The binder covers a largely hydrophobic surface of a peptidoglycan recognition protein family protein from Paenibacillus, formed mainly by one helix and the loops and shorter helical segments around it. The binder is a 72-residue miniprotein that lays three strands across this surface. All structures and binding effects described here are computed, and none is measured.

Target sequence: MQRYINKRHKVRPGTRLTSGNPVFLVAHDTGNPGASADNHYTYFNGLVDRSASAQTFIDDKKILEIIPTGTGPDPAEKAWHVLYNVTTDNDRFSDDANDIALGVELCFGDKINTLEAYKRFVWYLAYCCNKWGINPRTHIPSHKQLDPARKRDVDQALATIGRR

Starting binder sequence: MDFIDIDDDDLSEEELDELEELYDFALFTRFNPNTLFIAGIDSDGVFVAEMFRAKKKETIDKLYDRLKRRLR

In silico complex, binder last:
């Protein structure tokens, strides 16, 4: 099962997820059409001047965890993928997404085969829900749902393949 | 924690109609023999997902085939 999950952890130190295991998942898109999962690894591994990250980037070739999630031997660590001043996550889940959830990023558009990326994205969400008993009906908000004034993920990315 | 458990009987045609009406676009996967996961976008552009679990693999295989005919 987890043989499909590639790990390339960015340079640390990292901070443990305060819940231990993920309590919910946040569906993101990268907002960067054409950028691969490895492109995002390079970017976030070199990022030194702000707190921004997500655990998992998924493109049409691979599922790539750049921050430990607990799917392998390393316990889950925090990422910074939802602004802390957002209150919708607190209203729904009693804590901040950065502290108790995984950020899962769909790569899309341009040279990326978005449908293939989305197939891997769906598989990974299912894997996480099964692993940690996460209820997908109520516990996979999109970034847009958490921060609707600023964000349009994941449906903006899926609109490029949302034909029947 | 809470999956939708389906018993030894399949979903009804009414339940399948409800799923078909819910999703404007969806993909689904049988990531293990006893579960089926569906995720997509409803008519309002909201991301929605669901996981079905069954005791028998045959129940999941049958649900997969029925959904494949309806949603695609």
């Amino acid at each position: 099962m987890q043989r499909y999950i590639n790990k390339r952890h960015k340079v640390r130190p990292g901070t443990r997820l305060t819940s231990g295991n993920p309590v919910f998942l946040v569906a993101h898109d990268t907002g960067n059409p054409g950028a691969s999962a490895d492109n995002h690894y390079t970017y976030f591994n070199g990022l030194v001047d702000r707190s921004a990250s997500a655990q998992t980037f998924i493109d049409d070739k691979k599922i790539l965890e750049i921050i430990p999630t607990g799917t392998g031997p390393d316990p889950a660590e925090k990422a910074w993928h939802v602004l802390y001043n957002v209150t919708t996550d607190n209203d729904r889940f009693s804590d901040d997404a950065n502290d108790i959830a995984l950020g899962v990023e769909l790569c899309f558009g341009d040279k990326i085969n978005t449908l293939e990326a989305y197939k891997r994205f769906v598989w990974y969400l299912a894997y996480c829900c099964n692993k940690w008993g996460i209820n997908p009906r109520t516990h996979i908000p999109s970034h847009k749902q958490l921060d609707p004034a600023r964000k349009r993920d994941v449906d903006q990315a899926l609109a490029t393949i949302g034909r029947r | 924690m809470d999956f939708i458990d389906i018993d030894d009987d399949d979903l009804s045609e009414e339940e399948l109609d409800e799923l078909e009406e819910l999703y404007d676009f969806a993909l689904f996967t049988r990531f293990n023999p006893n579960t089926l996961f569906i995720a997509g976008i409803d008519s309002d552009g909201v991301f929605v997902a669901e996981m079905f679990r069954a005791k028998k693999k045959e129940t999941i295989d049958k649900l997969y085939d029925r959904l494949k005919r309806r949603l695609r």

Each step mutates the incumbent, the best design so far, and is compared with it. A variant that does not replace the incumbent is discarded.

In the first step, D2Y+A39K+E50Q makes the design far less likely to bind, by the model. No reliable bound arrangement emerges. In the starting design, the binder's D2 grazes target N135, E50 forms a salt bridge with target R137, and A39 lies against target V122 with its backbone hydrogen-bonded to Y118. A long, charged lysine may fit poorly in that spot, although the mutations are not separated here.

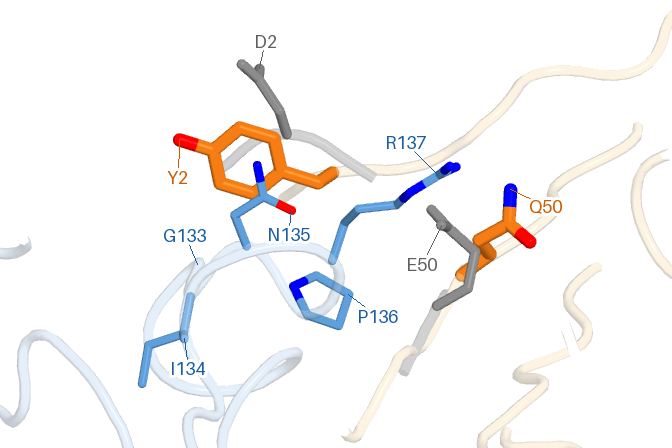
D2Y and E50Q beside target N135, P136 and R137, with old side chains in gray, new ones in orange and target residues in blue. Dashes in these pictures mark polar contacts in a single prediction; the discussion ignores those that don't recur across predictions.

F37L+F47V gives a much poorer predicted binder, again without a well-defined complex. The binder's F37, on the second strand, covers target V122, L125, A126, P136 and I140, while F47, on the third, reaches target A27, F121, L125 and I140. Shrinking both rings probably leaves this hydrophobic area underfilled.

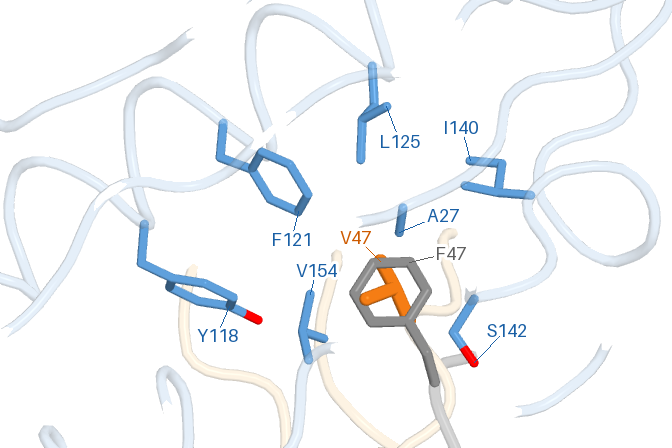
F47V among target A27, F121, L125 and I140.

With N32E+G45I+F47L, predicted binding is far weaker. The model cannot place this variant with any certainty. The binder's N32 only brushes target N130, and G45 has marginal contact with target K144 and D155. Losing the F47 ring is a plausible cause, but so is replacing a flexible glycine with a branched residue.

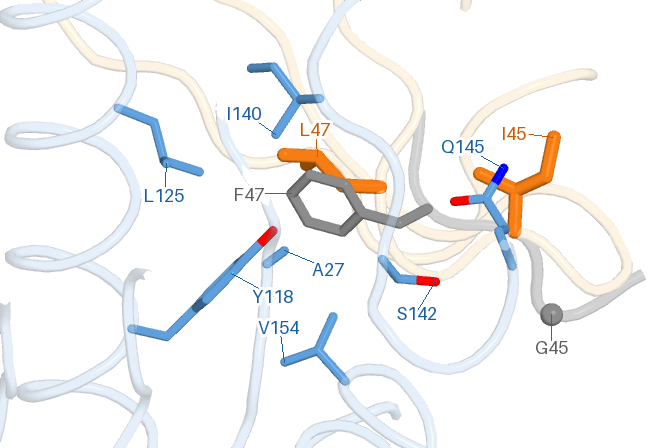
F47L and G45I near target L125, I140 and Q145, with the variant overlaid on the earlier design's pose.

V46N is predicted to bind much more tightly and becomes the incumbent. Valine at this third-strand position hardly reaches target Q145, whereas asparagine rests against it, and the backbone of the neighboring binder residue F47 gains a hydrogen bond to Q145. A small amide appears to suit this polar edge of the site better than a branched hydrocarbon.

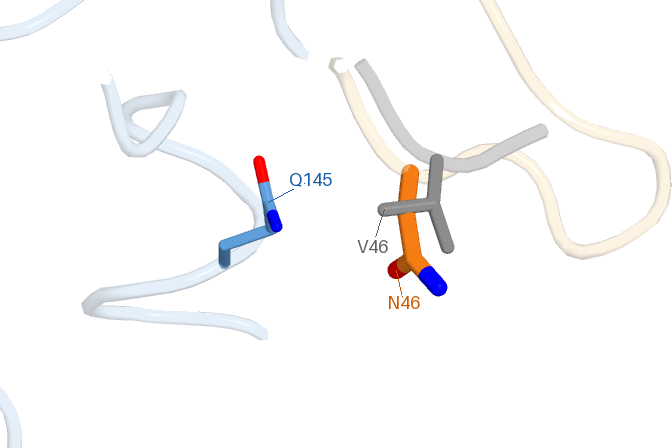
V46N next to target Q145.

D24E is predicted to be very harmful. The binder's D24, on the first strand, lies against target R164, while the longer glutamate only skims R163 and R164. Farther away, binder F25 loses target L158, I41 loses D155, and F47 loses its hydrogen bond to Q145. Since the charge is unchanged, side-chain length seems to matter here.

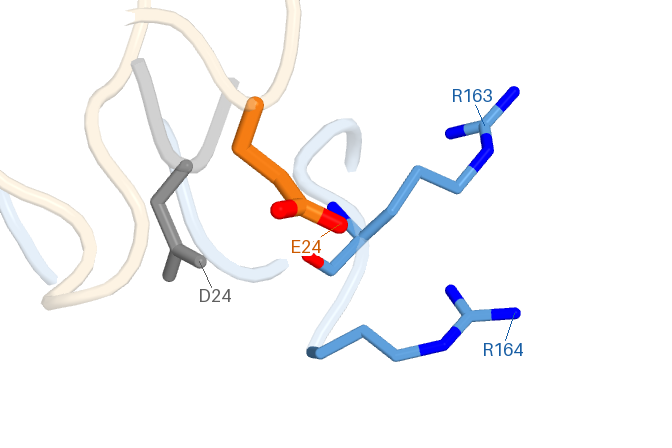
D24E with target R163 and R164.

The A39I+N46Y+E50M variant is much less likely to bind, by the model. The binder's I39 still meets target V122, but the backbone hydrogen bonds from positions 39 and 40 to target Y118 disappear. Y46 keeps contact with target Q145, and M50 gives up the salt bridge to target R137. Extra bulk at 39 may push the second strand out of place, though any of the mutations could contribute.

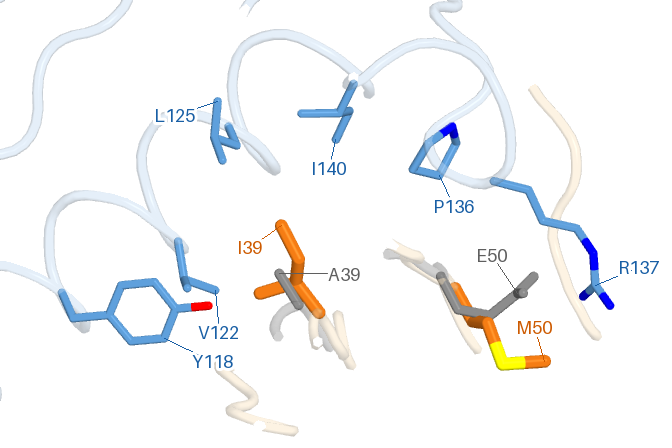
A39I and E50M with target Y118, V122 and R137.

L27Q+L71F yields a better predicted binder, and both mutations are carried forward. Glutamine on the binder's first strand meets the same target residues as leucine did: L115, Y118 and K119. Position 71, in a loop, makes no lasting contact before or after. Binder F47 adds target V154, while T29 and A39 lose V122. These shifts do not clearly explain the gain or assign it to either mutation.

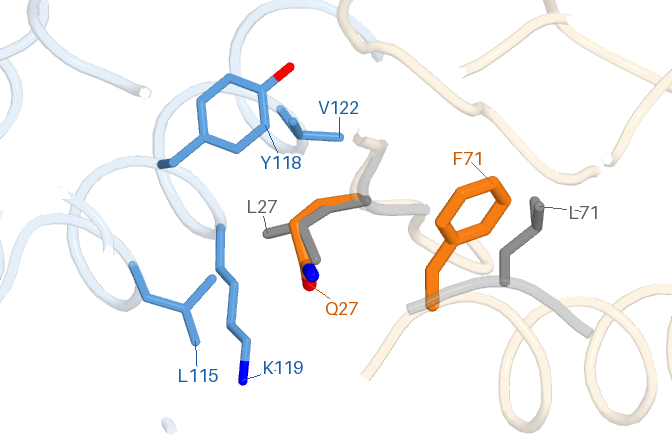
L27Q and L71F, with target L115, Y118 and K119 drawn.

When F37L is made alone, predicted binding is much weaker. Leucine retains target A126 and P136 but no longer reaches V122, L125 or I140, and renewed contact between binder A39 and V122 does not compensate. The breadth of the phenylalanine ring is evidently needed to span the target's helix and adjacent loop.

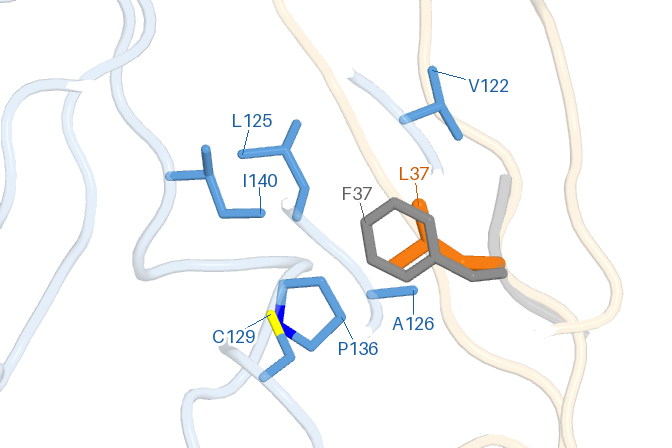
F37L among target V122, L125, A126, P136 and I140.

G45P+F47Y is predicted to bind far more weakly. The binder adopts a different pose. G45 had a backbone hydrogen bond to target K144, whereas proline makes no consistent contact. Y47 leaves the pocket lined by target A27, F121, L125, I140 and V154 and lies against Y118 and R163. Either the rigid proline or the added hydroxyl could be responsible.

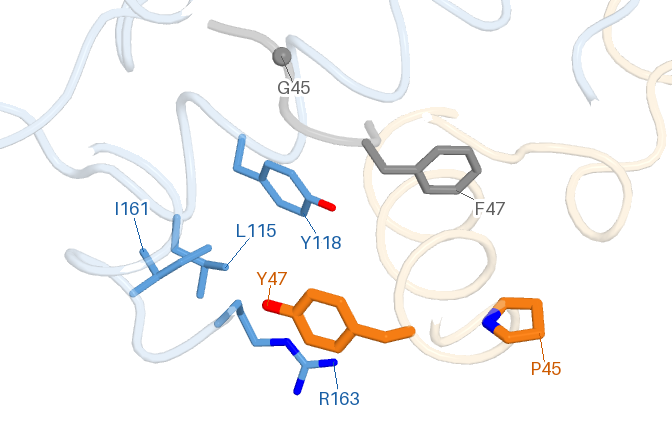
F47Y and G45P with target Y118, I161 and R163, the old binder being overlaid on the new pose.

D2Q+F31Y is predicted to be harmless but brings no advantage, so the incumbent stays. The binder's Q2 touches target N135 as aspartate did, and Y31 covers the same target W123, A126, Y127 and N130 as phenylalanine. This end of the first strand apparently has room for a hydroxyl.

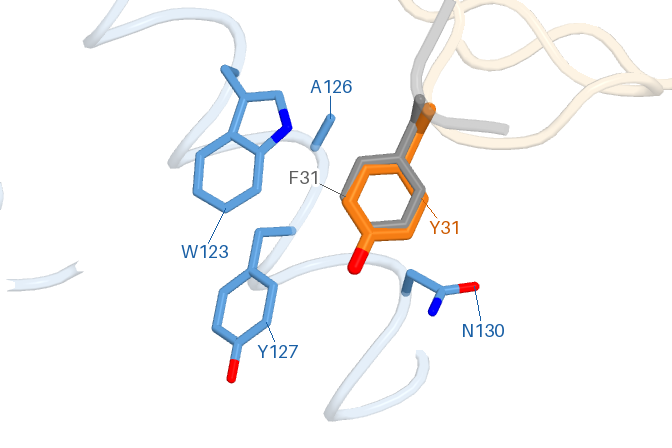
F31Y against target W123, A126, Y127 and N130.

F25W+F47Y produces a far poorer predicted binder. The binder's W25 hydrogen-bonds to the backbone of target L158 and G162 but leaves Y118, which also loses its hydrogen bonds to binder A39 and G40. Y47 remains near target F121, L125 and I140 and makes a backbone hydrogen bond to Q145, yet loses A27 and V154. The larger rings may prevent the strands from seating fully, and the new hydrogen bonds do not offset the losses.

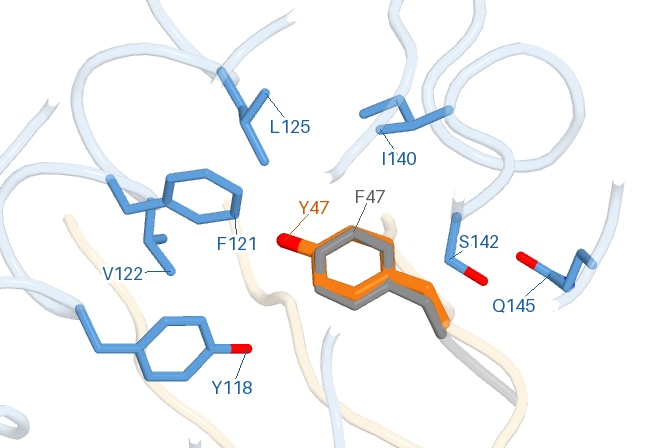
F47Y with target Y118, F121, L125, I140 and Q145.

E50Q alone leaves predicted binding about the same and is not kept. Glutamine still lies along target R137, without the salt bridge, and contacts around target Y118 and V122 rearrange. The charge pair therefore seems dispensable, which points to D2Y or A39K as the likelier cause of the loss in the first step.

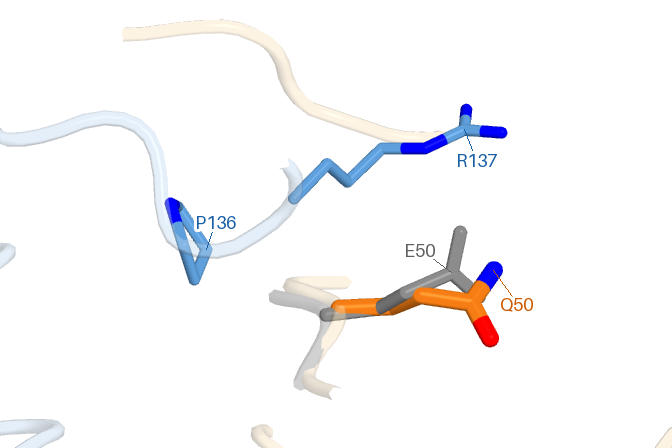
E50Q beside target P136 and R137.

F3S+F31L+I41Q is predicted to be helpful, and this variant becomes the incumbent. The binder's Q41, on the second strand, keeps isoleucine's contact with target L158 and adds a hydrogen bond to D155. L31 preserves the contacts with target W123, A126, Y127 and N130, while S3 drops a faint one with N130. Binder M1 gains a backbone hydrogen bond to target N135, and T29 regains V122. Pairing an amide with D155 is an attractive explanation, but no variant isolates it.

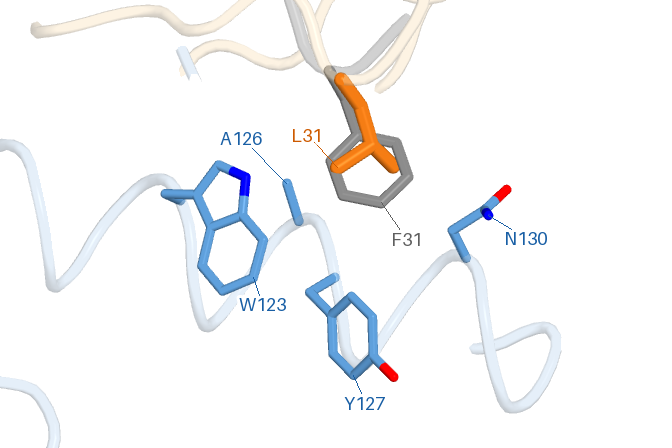
F31L against target W123, A126, Y127 and N130.

D2H+A49P makes binding far less likely, by the model. The binder's position 2 shifts from target G133 to N135, and P49 adds target I140 to alanine's contact with P136. Meanwhile binder M1 loses its hydrogen bond, T29 loses target V122, and M51 loses A126. Proline lacks a backbone NH and may distort the third strand, although histidine could share the blame.

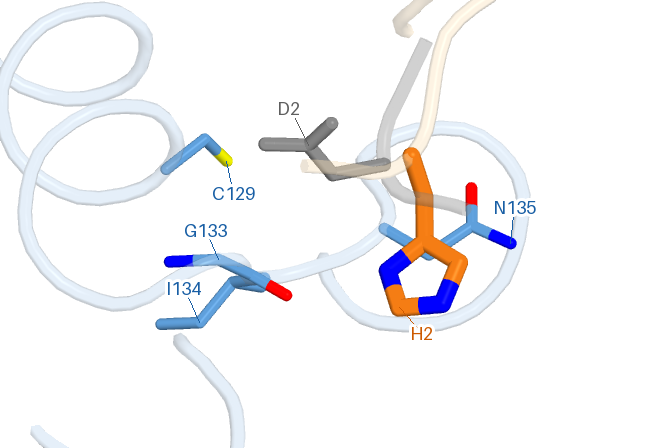
D2H near target G133, I134 and N135.

For Q41H+M51W, predicted binding is again much weaker. The binder's H41 hydrogen-bonds to target Y118 in place of D155. W51 meets the same target A126, C129, N130 and P136 as methionine, so its bulk reaches nothing new, and the binder's first two residues lose their contacts with target N135 and G133. Both the lost D155 bond and crowding at 51 are possible causes.

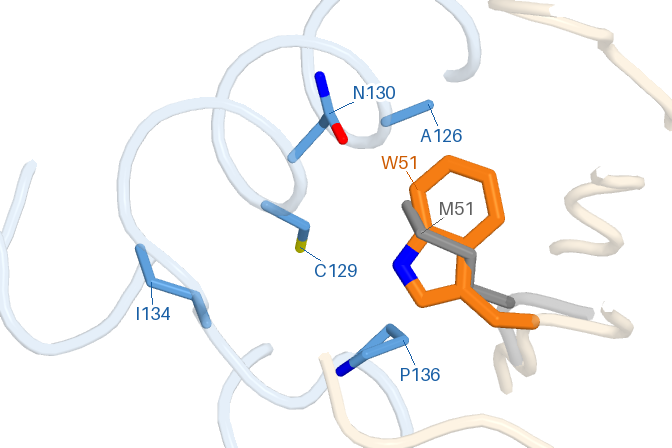
M51W among target A126, C129, N130 and P136.

Q27V is predicted to be neutral, and glutamine is retained. Valine keeps target Y118 and K119 and trades L115 for V122. With leucine, glutamine and valine all lying along the same helix, this binder position appears to accept either polar or nonpolar side chains.

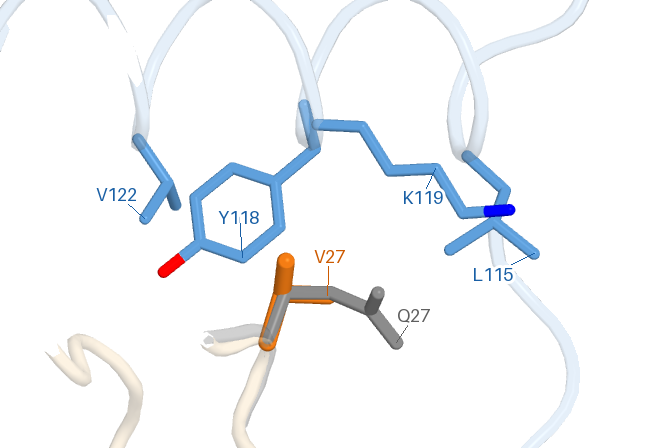
Q27V with target L115, Y118, K119 and V122.

F25H+L31A+A49M is a poorer predicted binder. The binder's H25 keeps target Y118 and I161 and adds a hydrogen bond to Y118. M49 extends from target P136 to L125 and A126, with a backbone hydrogen bond to R137. However, A31 retains only target N130, losing W123, A126 and Y127, and binder F37 loses V122. Uncovering the target's aromatic patch may outweigh the gains, though the mutations are not tested singly.

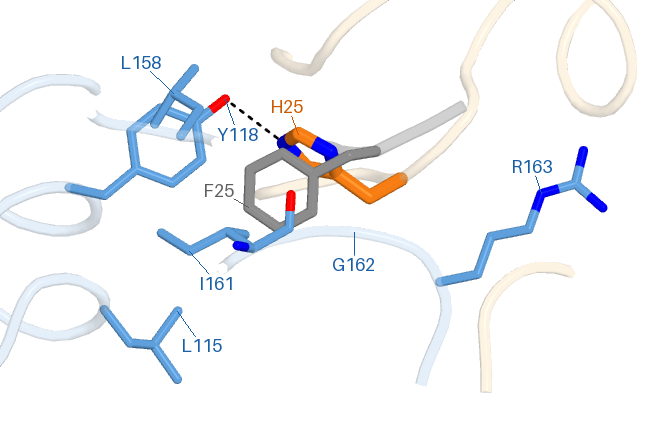
F25H with target Y118, L158 and I161.

The best design overall carries F3S+L27Q+F31L+I41Q+V46N+L71F. It is predicted to bind much more tightly than the starting design, and its modelled interface is well defined.

Final binder sequence: MDSIDIDDDDLSEEELDELEELYDFAQFTRLNPNTLFIAGQDSDGNFVAEMFRAKKKETIDKLYDRLKRRFR

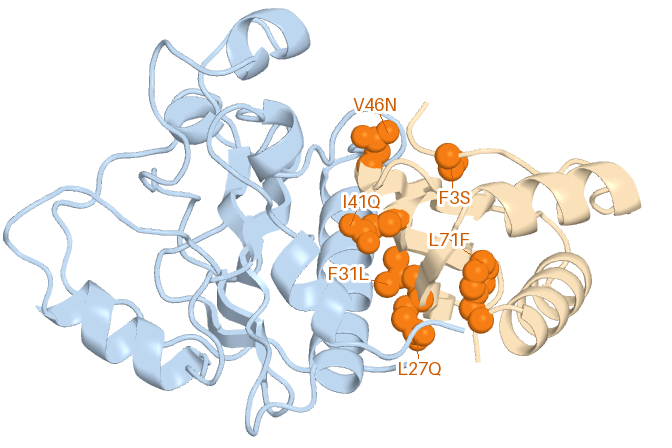
The final complex, with the target in pale blue, the binder in pale orange and side chains that differ from the start as orange spheres.

The predictions favor a hydrophobic center built on the binder's F37 and F47, over target F121, V122, L125, A126 and I140. Leucine at 37 is costly by itself, and every variant that replaces F47 is a far poorer predicted binder, though always alongside other mutations. Position 31 appears to need a sizable side chain against target W123 and Y127, with leucine, phenylalanine and tyrosine all accommodated. The favored design also keeps F25 against target Y118 and I161, M51 against C129 and P136, and small residues at 39, 40 and 45, whose backbones hydrogen-bond to target Y118 and K144.

At the rim, the predictions favor polar side chains of suitable length: asparagine at binder position 46 near target Q145, aspartate rather than glutamate at 24 beside target R163, and probably glutamine at 41 facing target D155. Positions 27 and 50 tolerate some substitution. On the weaker evidence of combined mutations, the changes to avoid are bulk at 39, proline at 45 or 49, and tryptophan at 25 or 51.